The target was the DivIVA domain-containing protein from Saccharothrix.

Target sequence: MSFTSHAGKVRDPTLPHAHRVSALKSCVQLYHPLGFQETLEFLRTTAGRFERDENALLAALEVLEQSRAAWQAAVAEYAERRRAEKRAGSRVPREPNPYRPTRWYG

Starting nanobody, numbered sequentially along the chain: QVKLEESGGGLVQAGGSLRLSCAASERIDGPYAMAWFRQAPGAEREFVAVIFWSTGRTYYADSVKGRFTISRDNAKVTVYLQMNNLKREDTAVYFCAVLVFGPGGYYGGIDHYWGQGTQVTVSS

Here is the predicted structure of the unmutated complex.
């Protein structure tokens, strides 16, 4: 199931809160920039107790979504820069990939 | 490194109002959010409100919804918290936070910074 499908469940007020929280954790399994547990702790620290508070849950999801969107944009920008460098004859990147921890982006 | 400076705290009677401000020391490249948290004596820090800069979307803890309003200065990296109809349970140190979403280096595109806090005391 996709990130956006799980995010839809987080936003669905007809679901029990516990199911909505499980859907947030599924979003984190699909995108965990700090690692699974560390990303969950970051969300608790910055958006509050999403296990108990609906508004904290929605804020946590938006934190995660904003991070994911920024990551996707950076990946796209890096890919475009790489294409331009290769067209100019450079086979070695002039700058490193801005996203390095590959074990968290599987 | 972004520094956050909170101001506007103080002593106020129950039913009164205060306006908190938090200014960042520099421009923030990329998308970000700013938030308020609070910590009462002997309690864990709790979420109060957040505003997401790119969308303008806001979220509030249930305990403050309808009484507190988070807002921003579009020209600066500055966030406000208008606190109305204050109650004794609102007494806490209020912390400003900024969440930076971007390719910001070695943390996978997310980072956060905290202010030092400002005291709000509500007397009965």
């Amino acid at each position: 199931m996709s990130f956006t499908s799980h995010a839809g469940k987080v936003r669905d007020p007809t679901l029990p809160h516990a199911h909505r929280v499980s859907a947030l954790k599924s979003c984190v399994q699909l995108y965990h920039p700090l690692g699974f547990q560390e990303t969950l702790e970051f969300l608790r620290t910055t958006a509050g107790r999403f296990e108990r508070d609906e508004n904290a849950l929605l804020a946590a999801l938006e934190v995660l979504e904003q991070s994911r969107a920024a990551w996707q944009a950076a990946v796209a920008e890096y890919a475009e820069r790489r294409r331009a460098e290769k067209r100019a004859g450079s086979r070695v990147p002039r700058e490193p990939n801005p996203y390095r921890p590959t074990r968290w982006y599987g | 490194q972004v520094k956050l400076e909170e101001s506007g705290g103080g002593l106020v009677q129950a039913g009164g109002s205060l306006r908190l401000s938090c200014a960042a020391s520099e421009r923030i490249d990329g998308p970000y959010a700013m938030a308020w948290f609070r910590q009462a004596p002997g309690a864990e820090r709790e979420f109060v409100a957040v505003i997401f800069w790119s969308t303008g979307r806001t979220y509030y803890a249930d305990s403050v919804k309808g009484r507190f309003t988070i807002s921003r200065d579009n020209a600066k990296v500055t966030v406000y918290l208008q606190m109305n109809n204050l109650k004794r349970e609102d007494t806490a140190v209020y912390f400003c936070a900024v969440l930076v979403f971007g390719p910001g280096g070695y943390y996978g595109g997310i980072d956060h910074y905290w202010g030092q806090g400002t005291q709000v005391t509500v007397s009965s």

Nothing was measured in the laboratory; all structures and effects on binding are a model's predictions.

## Trial 1: R57H/Y59I

The CDR2 pair R57H/Y59I was predicted to be strongly deleterious relative to the starting design, which remained the reference (the best design so far). Both original residues had engaged target E62, R57 through a salt bridge and Y59 through a hydrogen bond, and the tyrosine also lay against target L58 and A59. The variant could not be placed reliably on the target. Weakening two polar links to one carboxylate may have been responsible, but neither substitution could be blamed individually.

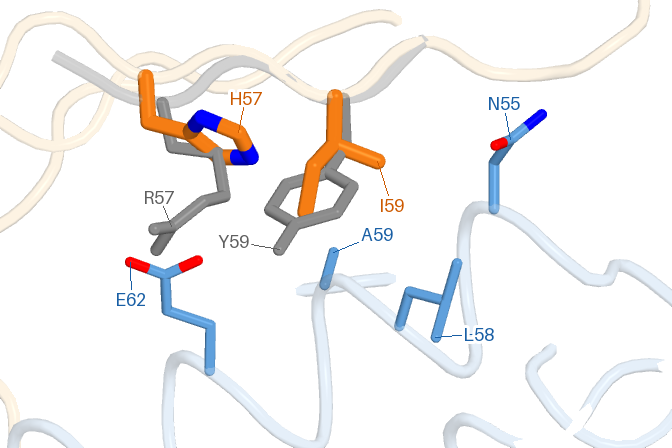
R57H/Y59I laid onto the earlier design's pose, with old side chains in gray, new ones in orange, and target N55, L58, A59 and E62 in blue. These views use one predicted model apiece and draw its polar contacts as dashes; some don't hold up in repeat predictions, and the text doesn't count them.

## Trial 2: V50L

V50L, also in CDR2, was predicted to diminish binding sharply and was dropped. Valine had only grazed target A59, yet leucine left no dependable binding pose. That light contact explained little, although the longer, differently branched side chain may have crowded its neighbours.

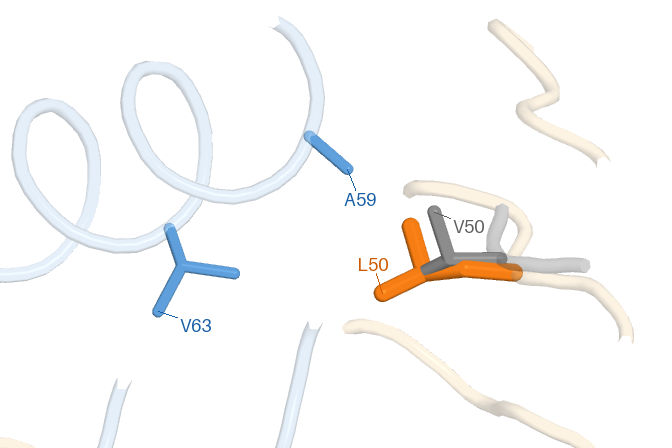
V50L beside target A59 and V63.

## Trial 3: P31R

In CDR1, P31R was predicted to be beneficial and became part of the reference. Proline had skimmed target Q66 and A70, whereas arginine hydrogen-bonded to Q66 and rested against target A69. Its length and polar tip probably suited this helical surface. A backbone hydrogen bond also appeared between binder G109 and target S67.

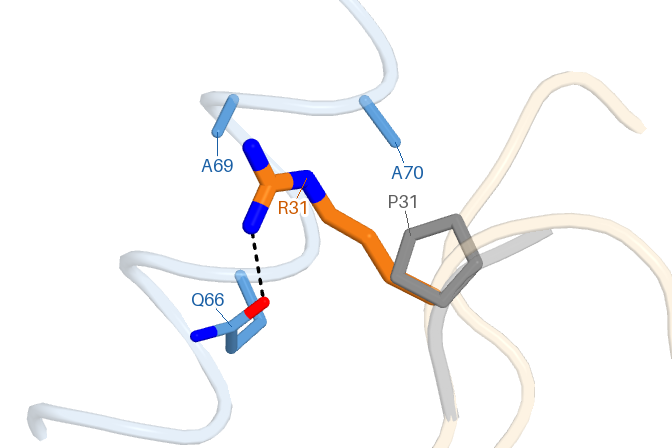
P31R with target Q66, A69 and A70.

## Trial 4: F52Y

The CDR2 substitution F52Y was predicted to be highly deleterious, so phenylalanine stayed. Its ring had sat against target E62, V63 and Q66, and with tyrosine the complex became uncertain. Tyrosine adds only a hydroxyl, which suggested that the ring's tip had little spare room or no partner for a buried polar group.

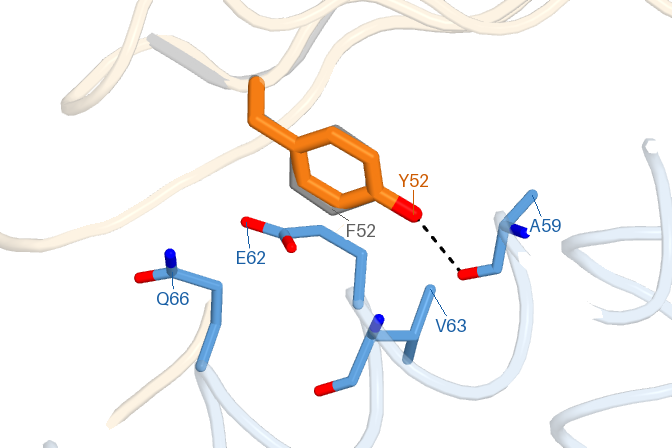
F52Y among target A59, E62, V63 and Q66.

## Trial 5: R31I/H112L

Spanning CDR1 and CDR3, R31I/H112L was predicted to diminish binding greatly and was not kept. In the reference, binder R31 had hydrogen-bonded to target Q66 and touched A69, while binder H112 leaned on target F42. No credible pose emerged for the variant. Both new side chains were aliphatic and unable to form hydrogen bonds, but their effects could not be separated.

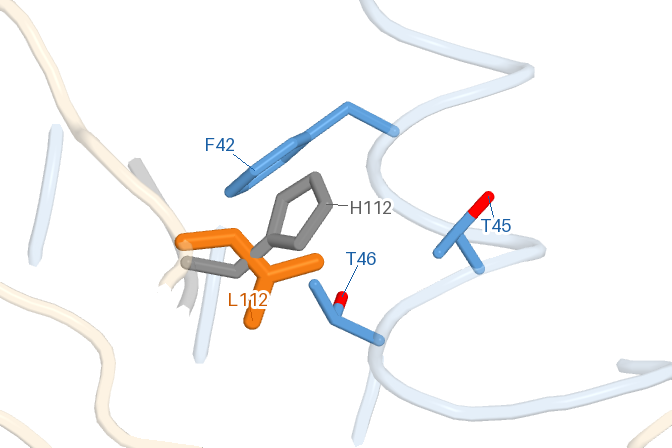
H112L near target F42, T45 and T46.

## Trial 6: I110V

Shortening a CDR3 side chain with I110V was predicted to be neutral, and the reference kept isoleucine. Of isoleucine's contacts with target L34, F42 and S67, valine retained only F42. The backbone hydrogen bond from binder G109 to target S67 disappeared, another formed between binder D62 and target D53, and binder R57 approached the similarly charged target R11. These changes may have offset one another, or the hydrophobic contact with F42 may have sufficed.

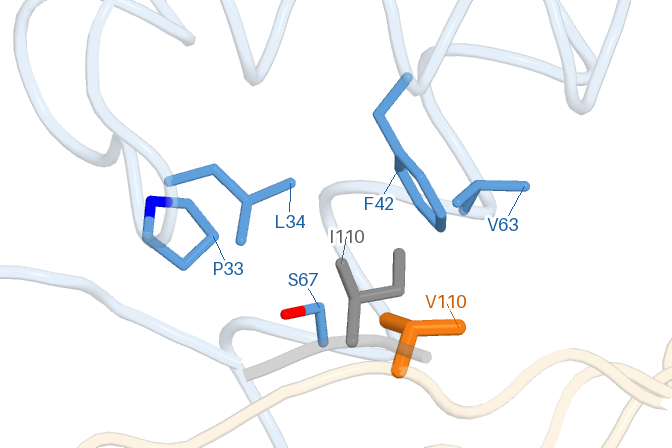
I110V with target P33, L34, F42, V63 and S67.

## Trial 7: F101N

F101N in CDR3 was predicted to be severely deleterious and was discarded. Phenylalanine had covered target V63, Q66 and S67, whereas the asparagine variant had no trustworthy pose. A small polar amide probably could not replace the broad nonpolar face that the ring presented to this helix.

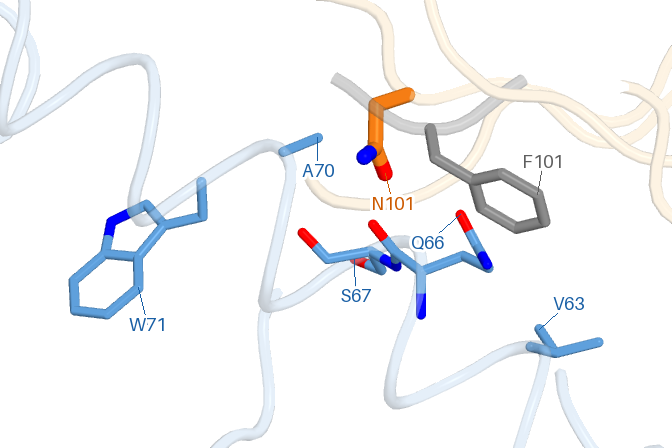
F101N superimposed on the earlier design's pose, with target V63, Q66, S67, A70 and W71.

## Trial 8: R31Q

Back in CDR1, R31Q was predicted to diminish binding steeply, leaving arginine in place. Arginine had supplied a hydrogen bond to target Q66 and packing against A69; with glutamine, the binder's placement was unresolved. Glutamine can donate hydrogen bonds but is shorter and uncharged. Lost contacts did not fully explain the drop, since the original proline had supported a pose without them.

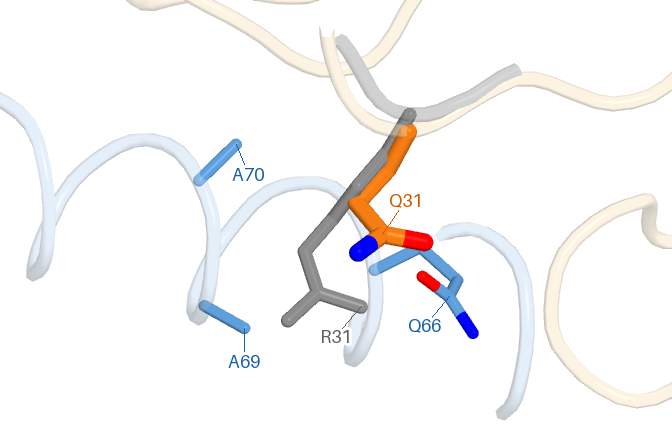
R31Q beside target Q66, A69 and A70.

## Trial 9: H112R

H112R, late in CDR3, was predicted to boost binding and joined P31R in the reference. Arginine preserved histidine's contact with target F42 and added hydrogen bonds to target T45 and T46. Its long stem apparently could lie against the aromatic ring while the guanidinium group reached the threonines. Elsewhere, binder Y107 gained contacts with target P98 and Y99.

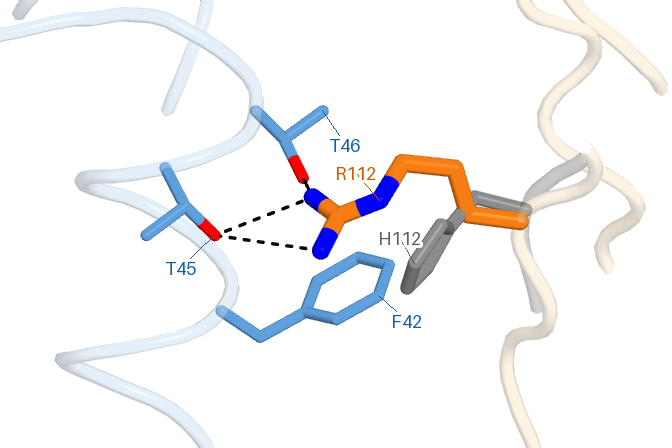
H112R with target F42, T45 and T46.

## Trial 10: L99A

The CDR3 substitution L99A was predicted to be strongly deleterious and was not retained. Leucine had nestled against target T46, and the alanine variant yielded no reliable complex. Removing three carbons may have left a cavity at the interface or deprived the loop of support.

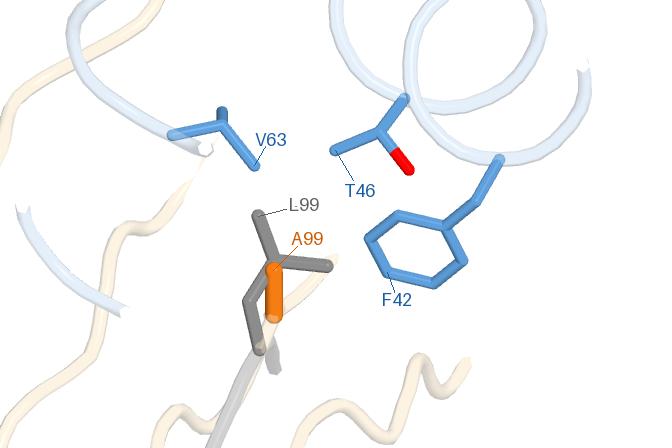
L99A near target F42, T46 and V63.

## Trial 11: G105H

Midway along CDR3, G105H was predicted to be neutral, and the reference stood. Neither glycine nor histidine made a consistent target contact, which probably explained the tolerance. Binder P103 picked up target A74 and binder I110 picked up target P33, without an evident net benefit.

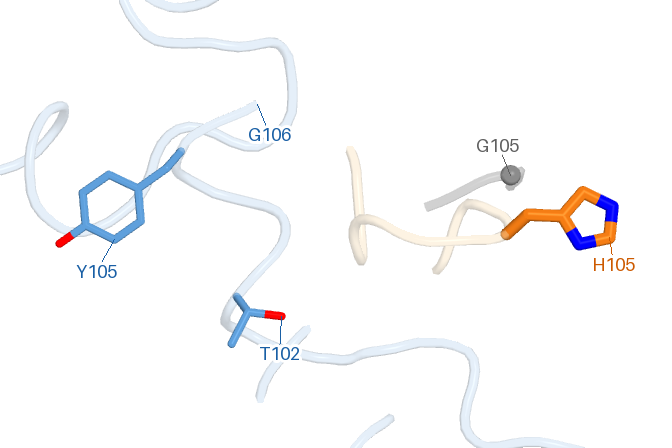
G105H with target T102, Y105 and G106.

## Trial 12: G109F

G109F, in the same loop, was predicted to be beneficial and was carried forward. Glycine had merely brushed target Y31, P33 and S67. Phenylalanine made a backbone hydrogen bond to S67 and settled against target A70, W71, A74 and Y99. Covering this patch of methyl groups and aromatic rings plausibly outweighed the loss of binder Y107's contacts with target P98 and Y99.

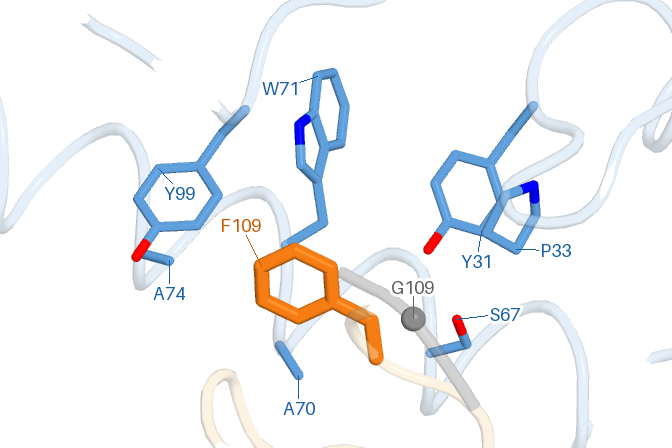
G109F among target Y31, P33, S67, A70, W71, A74 and Y99.

## Trial 13: F101W/F109Y

Exchanging two CDR3 aromatics, F101W/F109Y was predicted to diminish binding, so both phenylalanines remained. W101 still covered target V63, Q66 and S67 and added a hydrogen bond to the V63 backbone. Y109 kept target A70, W71 and Y99, traded A74 for W104, and lost its backbone hydrogen bond to S67, which binder G108 now made.

Binder D62 gained a backbone hydrogen bond to target D53, but binder R31, R57 and I110 lost packing against target Q66, E62 and L34, respectively. The larger rings may have loosened the surrounding fit despite the added hydrogen bonds, though neither was tested alone.

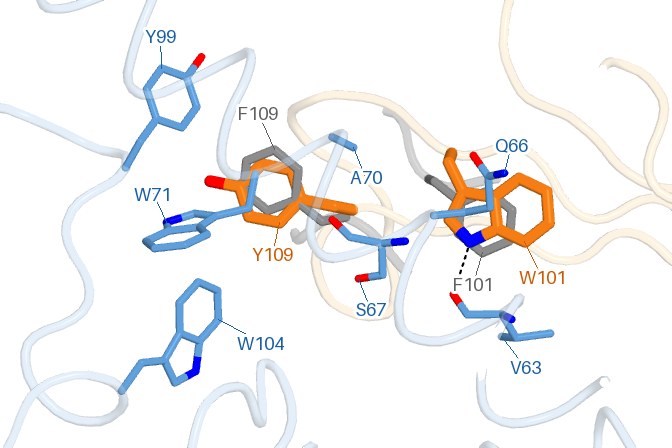
F101W/F109Y with target V63, Q66, S67, A70, W71, Y99 and W104.

## Trial 14: R57N/G108H

Across CDR2 and CDR3, R57N/G108H was predicted to boost binding, and both substitutions entered the reference. N57 stayed against target E62, replacing the salt bridge with a hydrogen bond, so a positive charge appeared dispensable there. Where glycine had scarcely reached target P33, H108 lay against target L34, and binder Y107 regained target P98. The gain could have come from either substitution or from both.

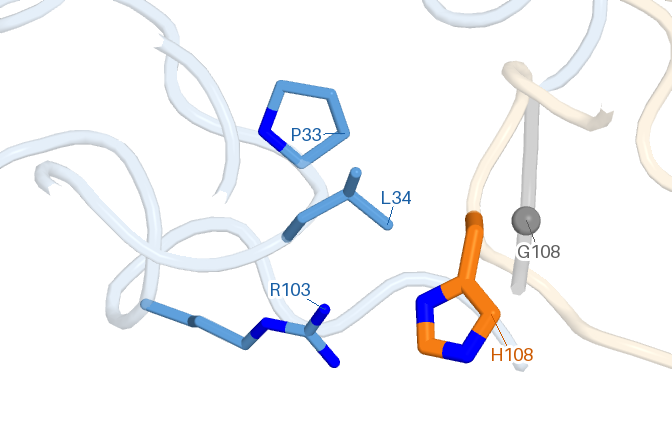
G108H beside target P33, L34 and R103.

## Trial 15: D29S/D111Y

D29S/D111Y, which removed a negative charge from each of CDR1 and CDR3, was predicted to be neutral and was not adopted. Binder position 29 had no stable target contact before or after, and position 111 only skimmed target F42 in either form. Both seemed peripheral. Binder R31 lost its packing against target Q66, as did binder I110 against target P33, at no apparent cost.

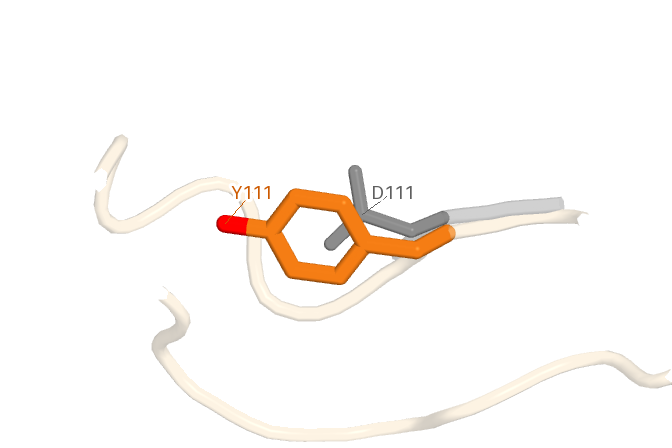
D111Y, with no target residue close enough to be drawn.

## Trial 16: D111Y

On its own, D111Y was predicted to be neutral, leaving the reference unchanged. Aspartate had grazed target F42, while tyrosine found no lasting partner, and binder I110 again lost target P33. An added aromatic ring apparently offered little without a surface to cover.

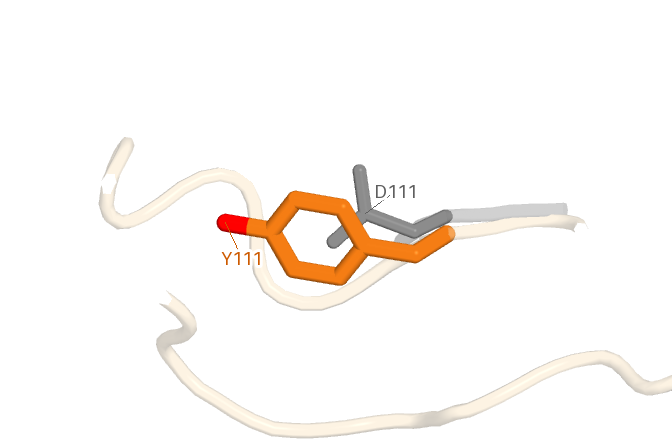
The single substitution D111Y, with no target residue near enough to show.

## Trial 17: S54R

In CDR2, S54R was predicted to be highly deleterious and was set aside. Serine had hydrogen-bonded to target Q66, and with arginine no convincing pose was found. Because binder R31, F52 and F101 also gathered around Q66, a long cationic side chain may have been crowded there or repelled by R31.

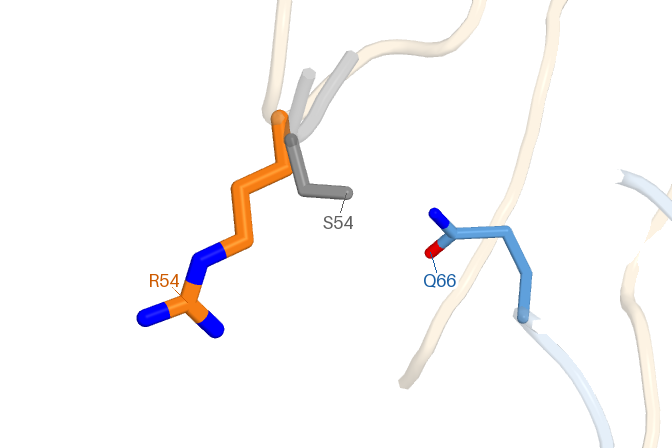
S54R laid onto the earlier design's pose, with target Q66.

## Trial 18: F52L

F52L in CDR2 was predicted to diminish binding greatly, and the reference kept phenylalanine. The pose shifted: instead of lying against target E62, V63 and Q66, residue 52 made only glancing contact with target L34. Binder R31, Y107 and H108 lost their packing against target Q66, P98 and L34, respectively. Together with F52Y, this suggested that the site favored phenylalanine's particular size and flat shape.

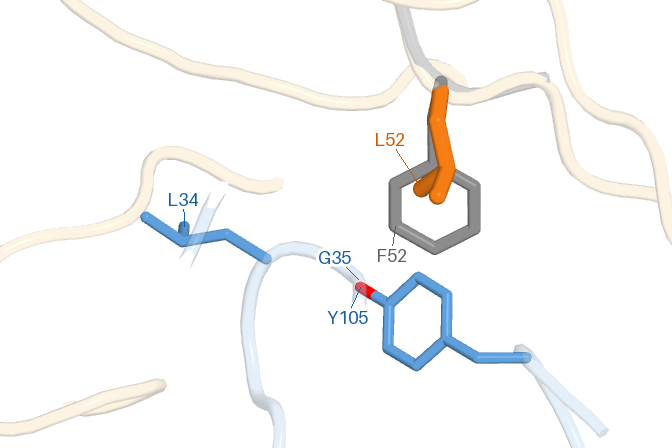
F52L with the old binder laid onto the new pose, showing target L34, G35 and Y105.

## The resulting design

The best design came from trial 14 and carried P31R/R57N/G108H/G109F/H112R. Together, these substitutions were predicted to boost binding greatly over the start, and the interface was modelled with confidence.

Final sequence: QVKLEESGGGLVQAGGSLRLSCAASERIDGRYAMAWFRQAPGAEREFVAVIFWSTGNTYYADSVKGRFTISRDNAKVTVYLQMNNLKREDTAVYFCAVLVFGPGGYYHFIDRYWGQGTQVTVSS

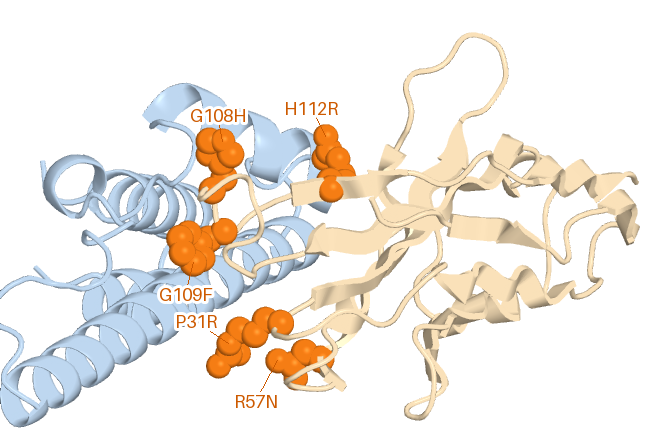
The whole final complex, with the target pale blue, the binder pale orange and side chains that differ from the start as orange spheres.

## What the predictions favored

Against the target's helical surface from E62 to A74, the predictions favored phenylalanine at binder positions 52, 101 and 109. The first two covered the area around target V63 and Q66, and the third reached the patch around target W71 and Y99. Hydrogen bonds surrounded these rings: binder T55, N57 and Y59 engaged target E62, while the long R31 and small S54 engaged target Q66.

Around target F42, T45 and T46, the preferred binder combined aliphatic bulk at L99 with an arginine at 112 that could both pack and donate hydrogen bonds. Position 110 accepted isoleucine or valine. Framework residues F37 and F47, never varied, also touched target T46. Binder H108 added contact with target L34, though it was only assessed together with N57.

The predictions argued against enlarging binder V50 or S54, shrinking L99 or F101, replacing R31 with glutamine, and even the conservative changes F52Y and F52L. R57H/Y59I, R31I/H112L and F101W/F109Y were disfavored as pairs, and the substitutions tried at peripheral positions 29, 105 and 111 brought no predicted gain. Overall, the favored designs kept the central hydrophobic side chains intact and extended packing and hydrogen bonding around them.